Varying an antibody Fv against desulfoferrodoxin

The target was desulfoferrodoxin from Eubacteriales, a non-heme iron protein that reduces superoxide. Its site combined a short helix, neighboring strands and loops, and offered both hydrophobic and charged side chains.

Target sequence: MKQTLTFFRCAHCGAILSELRRGARPLCCGEPMCALTPNAAVASLDRHLPYVEIGGDQLTCRVGIEPHEMTEAHFIEWICLETVKGYQWKRMQLGEDAVPQAEFKIADDLPVACYAYCNLHGLWRTSI

Starting Fv: VH: QVQLQQSGAELVKPGASVKLSCKASGYKNNYYLTQWVKQRPGQGLEWIGEIFQKNGLTNYNQKFKGKATLTVDTSSSTAYMQLSSLTSEDSAVYYCANKTKGLDYWGQGTTLTVSS VL: DVVMTQTPLSLPVSLGDQASISCRSSQSLLDDDGTTYLHWYLQKPGQSPKLLIYKVSNRASGVPDRFSGSGSGTDFTLKISRVEAEDLGVYFCSQSLDDPVTFGGGTKLEIK

Folding the sequences together gives this model.
């Protein structure tokens, strides 16, 4: 059975976790964490959907066709590439990443999906 | 090059529904958004919403929620817009359009006439 | 919703004249990445709109250099240095910074 990459968020402190091995629902701040549903928020698709470009062994994931805003009030926190053999995760840095994108190198592996997390509009996913 | 082909003119009665189509060609994959725009005679343009061809995810102008329903058929590269509970105010030309830098690619438009 | 106001509503010209169309937005169209999301479209009689200028001043492919766009913040201008017959039609400005995308009411460029 193929394990699907799942993210959990604490409603109290905002901590985000993902499991390396599936288990009981994680607890944080004395409460069960909420599983994030990708693409659930009502928000601009052209600024939130991950777009993927593949060239050779390199994959670029850009958050959206029009670049998403990168301010303290509204930004993309991180981008994650899910692969058959695992995942790669990259933090976006305010003040340095004016355009929310990440480049990934893929060797002996295959891309599955790209995720982005917006601090206001939650988790977004595009399958590859 | 990208081309958008829309379905033909429609003449319908008030209270009915209609489903308009927009077939895309020239894309190498389904990673694109289809936008829908309304134009009444002598009036401006109104954005209805957008739909992602890959997975059917939608984003609507609040004004058109309940009036318009956007769907896709990924196997045929076709986007659809259903307009419900038609009134004379729905009589218009409806465009589909796709975006790269602005709305760069437009269909030819579909004229909808709602008449008793 | 961002309101887009165009002036004039009708612009009669002679061929070879300079034409100037104004567009004003109800809020700044400048995004934090330094991009201003203001676009211009031309709809010739009986045709679909076509992108003319994107992001204030960038001409779309195939658009002659007699078309120029300028402006910032909330105030924008489209200029045609020498009007030709093929330029006649209705011009729309549009903003794509905030959803819903909104358009100006249009300016009809016509022969006097």
């Amino acid at each position: 059975m193929k394990q699907t990459l799942t993210f959990f968020r604490c409603a109290h402190c905002g901590a985000i976790l993902s499991e390396l091995r599936r288990g009981a629902r994680p607890l944080c701040c004395g409460e069960p964490m909420c599983a994030l549903t990708p693409n659930a928020a009502v928000a601009s698709l052209d600024r939130h959907l991950p777009y993927v470009e593949i060239g050779g062994d390199q994959l670029t994931c850009r958050v959206g066709i029009e670049p998403h805003e990168m301010t303290e009030a509204h930004f993309i926190e991180w981008i994650c590439l899910e692969t058959v053999k695992g995942y790669q995760w990259k933090r976006m840095q305010l003040g340095e990443d004016a355009v929310p994108q990440a480049e990934f190198k893929i060797a002996d592996d295959l891309p599955v999906a790209c995720y982005a997390y917006c601090n206001l509009h939650g988790l977004w996913r595009t399958s590859i | 090059q990208v081309q958008l082909q829309q379905s033909g003119a429609e003449l319908v009665k008030p209270g009915a529904s209609v489903k308009l189509s927009c077939k895309a060609s020239g894309y190498k994959n389904n990673y694109y958004l289809t936008q829908w725009v309304k134009q009444r005679p002598g009036q401006g343009l109104e954005w209805i919403g957008e739909i992602f061809q890959k997975n059917g995810l939608t984003n609507y102008n609040q004004k058109f929620k309940g009036k318009a329903t956007l769907t896709v058929d990924t196997s045929s590269s076709t986007a659809y817009m259903q307009l419900s509970s038609l009134t004379s105010e729905d009589s218009a030309v409806y465009y589909c359009a796709n975006k790269t830098k602005g709305l760069d690619y437009w269909g030819q438009g579909t004229t909808l006439t709602v008449s008793s | 919703d961002v309101v887009m106001t165009q002036t004039p509503l009708s612009l009669p010209v002679s061929l070879g004249d300079q034409a100037s169309i104004s567009c004003r937005s109800s809020q700044s169209l400048l995004d934090d990445d330094g991009t201003t999301y203001l676009h211009w479209y031309l709809q010739k009689p009986g045709q679909s709109p076509k992108l003319l200028i994107y992001k204030v001043s960038n001409r779309a492919s195939g658009v002659p250099d007699r078309f120029s766009g300028s402006g910032s913040g909330t105030d924008f201008t489209l200029k045609i240095s020498r009007v030709e017959a093929e330029d006649l039609g209705v011009y729309f400005c549009s903003q794509s910074l905030d959803d819903p995308v909104t358009f100006g009411g249009g300016t009809k460029l016509e022969i006097k």

All structures and binding effects described here were computed, and none is an experimental finding. The prefixes H: and L: mark the binder's heavy and light chains, and unprefixed residues belong to the target. Numbering runs sequentially along each chain rather than following an antibody scheme.

The first mutant, H:p.Phe52Leu + H:p.Lys54Tyr + L:p.Asp31Ser, had much lower predicted affinity than the starting design. In CDR-H2, H:Phe52 had rested against Leu49 and Thr126, and H:Lys54 against Ser127, while L:Asp31 in CDR-L1 had formed a salt bridge with Arg47. The mutant could not be placed reliably, so its contacts were unknown. Losing the aromatic ring or the charge pair may have been costly.

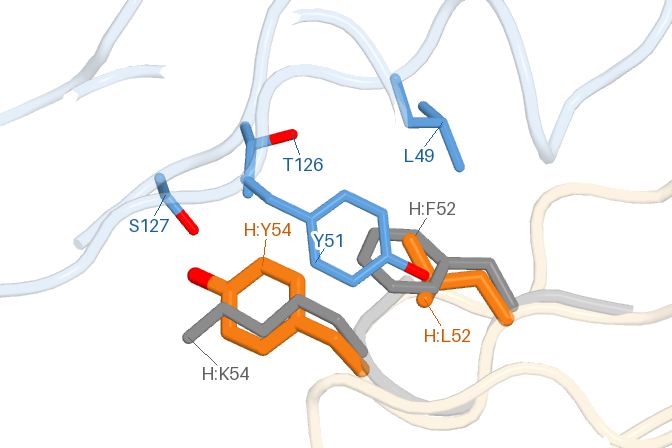
H:p.Phe52Leu + H:p.Lys54Tyr overlaid on the earlier pose near Leu49, Thr126 and Ser127, with old side chains gray, new ones orange and target residues blue. These views use one predicted model apiece and draw its polar contacts as dashes; some don't hold up in repeat predictions, and the text doesn't count them.

For H:p.Phe52Leu + L:p.Asp31Tyr + L:p.Leu97Ile, the computed effect on binding was a large decrease. No dependable pose emerged. L:Leu97 in CDR-L3 had only grazed Arg47, so suspicion fell on the same ring and charge as before, although neither was tested alone.

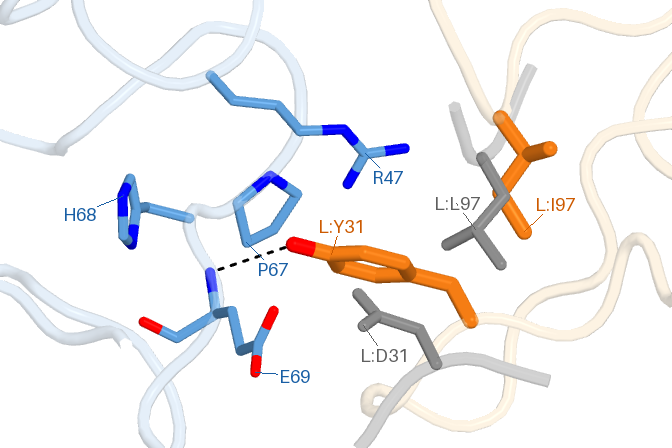
L:p.Asp31Tyr + L:p.Leu97Ile beside Arg47 and Glu69.

When H:p.Leu57His + L:p.Tyr37Lys + L:p.Ser96Thr was introduced, predicted binding declined. H:Leu57 in CDR-H2 had lain against Asn39 and Leu45, L:Tyr37 in CDR-L1 against Arg47 and Glu66, and L:Ser96 in CDR-L3 had made a backbone hydrogen bond with Arg47. The new arrangement was uncertain, but histidine may have suited Leu45 poorly, and lysine may have repelled Arg47.

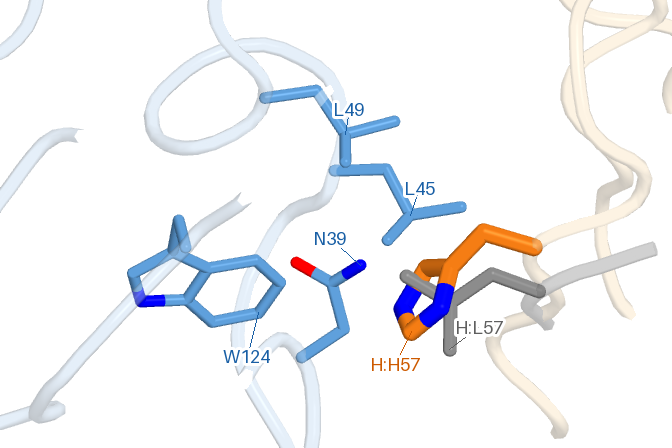
H:p.Leu57His near Asn39 and Leu45.

H:p.Leu33Val + H:p.Leu57Met + H:p.Asn59Ala made the binder much weaker in the model. All the original side chains had touched Leu45, from CDR-H1 (H:Leu33, which also met Asp46) and CDR-H2. No trustworthy complex was obtained; shortening H:Leu33 and H:Asn59 plausibly left this leucine poorly covered.

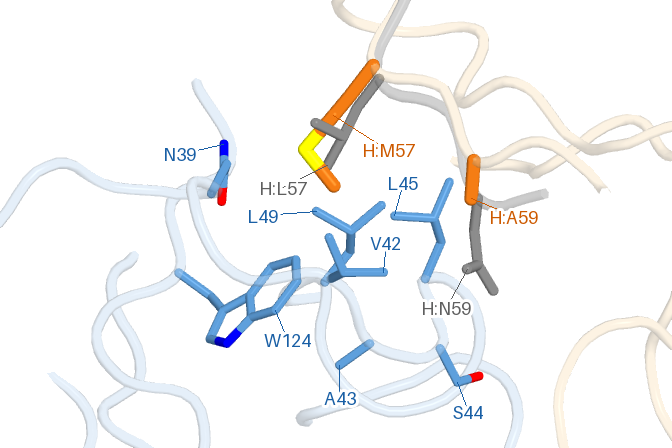
H:p.Leu57Met + H:p.Asn59Ala around Asn39, Ala43 and Leu45.

Predictions suggested that H:p.Tyr31Thr + H:p.Leu33Ile + L:p.Asp99His might render the binder less potent. H:Tyr31 in CDR-H1 had covered Val52 and Thr126 and hydrogen-bonded to the Ser127 backbone, a reach that threonine lacks. Isoleucine altered the shape facing Leu45, while L:Asp99 in CDR-L3 had merely brushed Ser44. The binding mode remained unresolved.

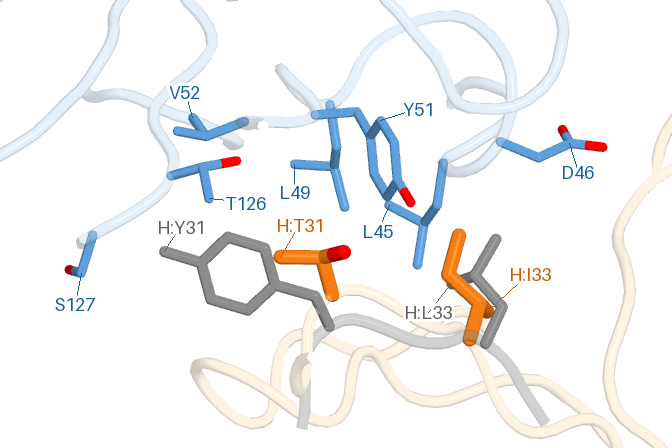
H:p.Tyr31Thr + H:p.Leu33Ile with Leu45, Val52, Thr126 and Ser127.

The predicted affinity of H:p.Glu50Trp + H:p.Asn59Trp + L:p.Asp31Lys came out far behind the starting design. H:Glu50 in CDR-H2 had hydrogen-bonded to the Leu45 backbone, despite lying near the like-charged Asp46. No pose could be trusted, but the tryptophans probably crowded Leu45, and lysine would have replaced an attraction to Arg47 with repulsion.

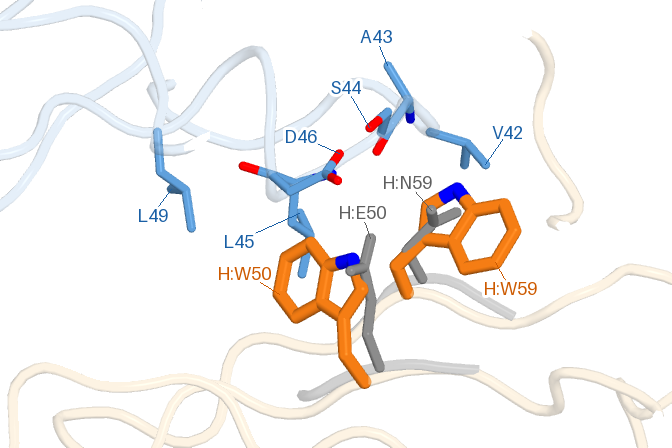
H:p.Glu50Trp + H:p.Asn59Trp overlaid on the earlier pose beside Ser44, Leu45 and Asp46.

The effect of H:p.Leu33Trp + H:p.Glu50Gln + L:p.Lys55Arg was to lower modelled affinity sharply. Glutamine removed the negative charge near Asp46, and arginine could in principle have kept the salt bridge from L:Lys55 in CDR-L2 to Glu66. Tryptophan's bulk against Leu45 was therefore a likely culprit, though no reliable structure confirmed it.

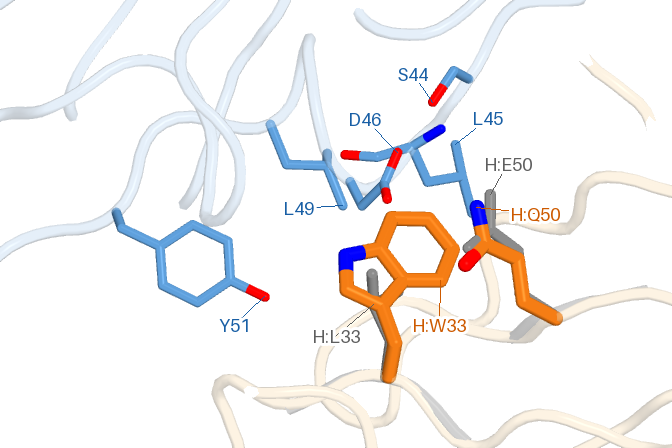
H:p.Leu33Trp + H:p.Glu50Gln overlaid on the earlier pose near Leu45 and Asp46.

For H:p.Leu33Trp + H:p.Lys99Met + L:p.Asp33Thr, the predicted change in binding was a steep decrease. H:Lys99 in CDR-H3 had touched Glu66 and formed a salt bridge with Asp46, which neutral methionine cannot do. L:Asp33 in CDR-L1 had scarcely reached Ala98. The pose was again undetermined, and the bulky tryptophan may have shared the blame.

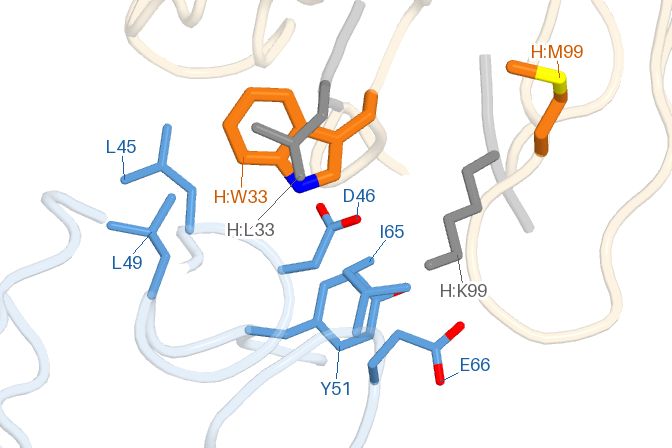
H:p.Leu33Trp + H:p.Lys99Met with Leu45, Asp46 and Glu66.

When H:p.Asn55Asp + H:p.Leu57Val + L:p.Leu97Tyr was introduced, predicted binding improved greatly. In CDR-H2, H:Asn55 had only skimmed Asn39 and Arg125, whereas aspartate hydrogen-bonded to both the backbone and side chain of Ser127. H:Val57 kept the packing on Asn39 and Leu45, and L:Tyr97 remained marginal to Arg47. Elsewhere, H:Lys54 met Ile128, H:Asn59 bonded to the Ala43 backbone, and H:Glu50 no longer lay close to Asp46. A better-seated CDR-H2 seemed the likeliest explanation, though no change was isolated. All three were carried forward.

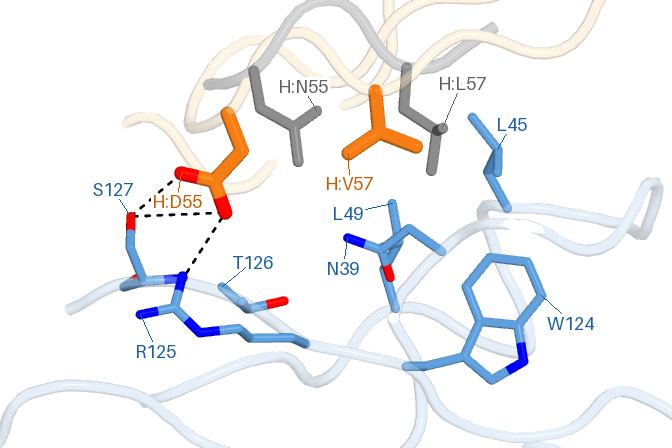
H:p.Leu57Val + H:p.Asn55Asp near Asn39, Leu45, Arg125 and Ser127.

L:p.Val56Ala + L:p.Ser96Thr + L:p.Tyr97Asp made the binder stronger in the model than the best design so far. In that design L:Ser96 and L:Tyr97 had only fringed Arg47; their replacements each made a backbone hydrogen bond with it, perhaps because the loop sat differently. The CDR-L2 position had no steady contact as valine or alanine, and L:Asp33 came near the like-charged Glu69. L:Thr96 had also appeared in a weaker mutant, so it was no guarantee by itself. These changes were kept.

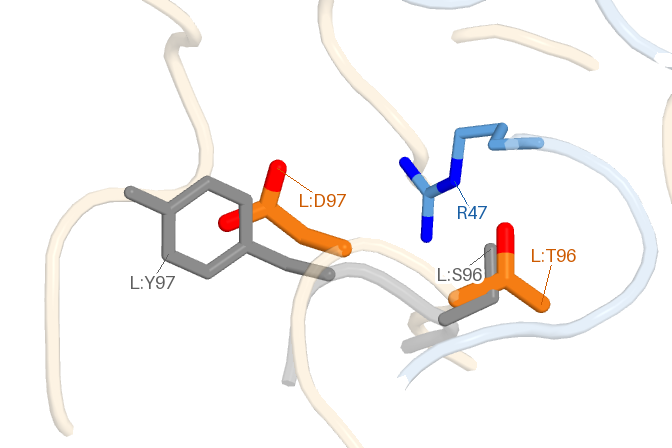
L:p.Ser96Thr + L:p.Tyr97Asp beside Arg47.

Predictions suggested that H:p.Gln53Pro + L:p.Leu30Val + L:p.Asp99Ala might render the binder far less potent than the best design so far. L:Asp99 had by then acquired a hydrogen bond to the Ser44 backbone, which alanine lost. The other positions, in CDR-H2 and CDR-L1, made no lasting contact before or after, but proline may have strained its loop. A new salt bridge from L:Asp97 to Arg47 and the separation of L:Asp33 from Glu69 did not compensate.

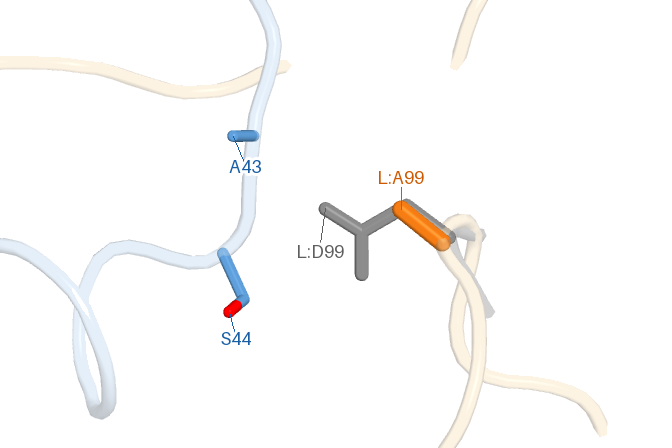
L:p.Asp99Ala near Ala43 and Ser44.

The predicted affinity of L:p.Leu30Val + L:p.Asp32Ser + L:p.Asp97Tyr came out about even with the best design so far, which was retained. L:Asp32 in CDR-L1 had leaned on Thr71 near the like-charged Glu69; serine instead hydrogen-bonded to Glu69, and L:Asp33 no longer crowded it. L:Tyr97, however, gave up the backbone bond with Arg47, so gain and loss may have cancelled. L:Val30 stayed clear of the target.

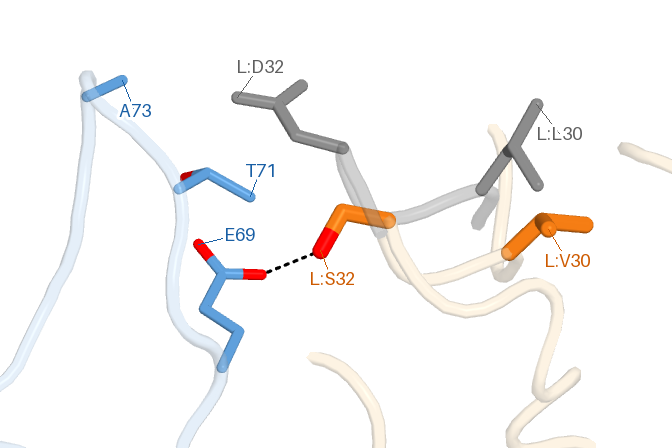
L:p.Asp32Ser + L:p.Leu30Val with Glu69 and Thr71.

The effect of H:p.Gln53Pro + L:p.Asp32Ser + L:p.Asp97Tyr was to lower modelled affinity relative to the best design so far. L:Ser32 now bonded to the Met70 backbone, and L:Tyr97 only grazed Arg47 and Glu69. This mutant differed from the preceding one in carrying H:Pro53 instead of L:Val30. That implicated the proline, presumably through loop shape, since it had no steady target contact.

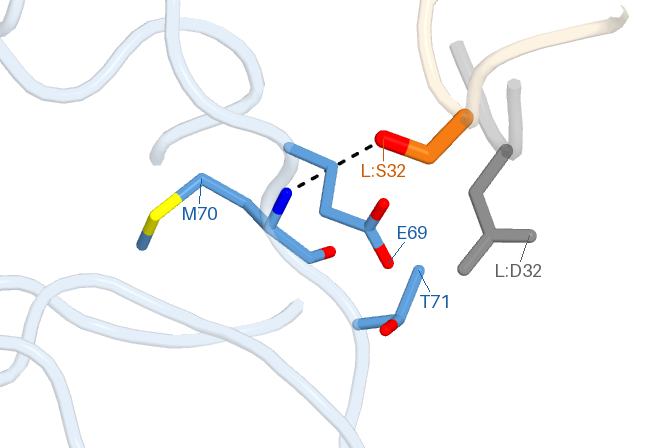
L:p.Asp32Ser near Glu69, Met70 and Thr71, with the earlier binder overlaid on the new pose.

For H:p.Asp55Glu + H:p.Thr58Ile + L:p.Tyr37His, the computed effect was a decrease in binding against the best design so far. H:Glu55 preserved the bonds to Ser127 and reached Thr126, but H:Lys54 lost Ile128. H:Ile58 in CDR-H2, like threonine, hardly met Leu45. L:His37 still lay against Arg47 and Glu66, but hydrogen-bonded to the former where tyrosine had bonded to the latter. The contacts did not clearly explain the decline.

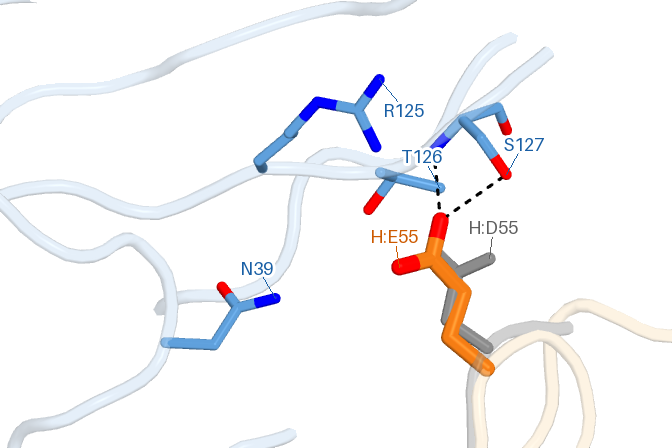
H:p.Asp55Glu beside Thr126 and Ser127.

The best design overall carried H:p.Asn55Asp + H:p.Leu57Val + L:p.Val56Ala + L:p.Ser96Thr + L:p.Leu97Asp. It had a confidently modelled interface and was predicted to bind far better than the starting Fv.

Final Fv: VH: QVQLQQSGAELVKPGASVKLSCKASGYKNNYYLTQWVKQRPGQGLEWIGEIFQKDGVTNYNQKFKGKATLTVDTSSSTAYMQLSSLTSEDSAVYYCANKTKGLDYWGQGTTLTVSS VL: DVVMTQTPLSLPVSLGDQASISCRSSQSLLDDDGTTYLHWYLQKPGQSPKLLIYKASNRASGVPDRFSGSGSGTDFTLKISRVEAEDLGVYFCSQTDDDPVTFGGGTKLEIK

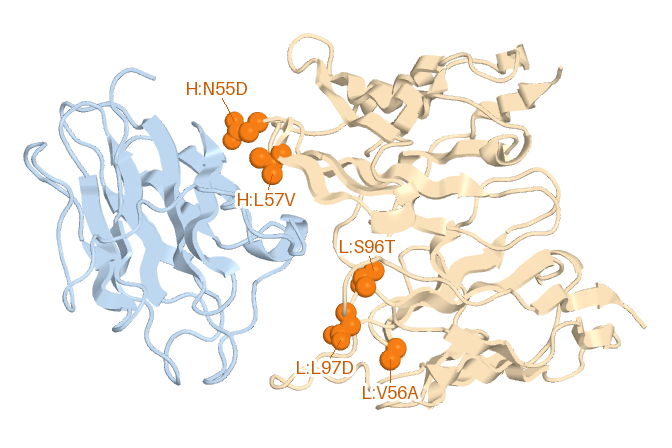
The final complex, with the target pale blue, the binder pale orange and side chains that differ from the start shown as orange spheres.

The predictions favored moderately sized side chains around Leu45, namely H:Leu33, H:Val57, H:Glu50 and H:Asn59, the polar pair also bonding to target backbone. They favored aromatic H:Tyr31 and H:Phe52 over Leu49, Tyr51, Val52 and Thr126, with a short acid, H:Asp55, at Ser127. In the final model, H:Lys99, L:Lys55 and H:Lys28 supplied positive partners for Asp46, Glu66 and Glu53. Arg47 was held by L:Tyr37 and backbone bonds from L:Thr96 and L:Asp97, while L:Asp99 bonded to Ser44.

Because changes always came in groups, these preferences remained inferences. The predictions argued against tryptophan around Leu45, proline in place of H:Gln53, lysine facing Arg47, and removal of the aromatic rings, H:Lys99 or L:Asp99. The CDR-L1 aspartates still sat near Glu69, but mutants that eased this repulsion brought no net predicted gain.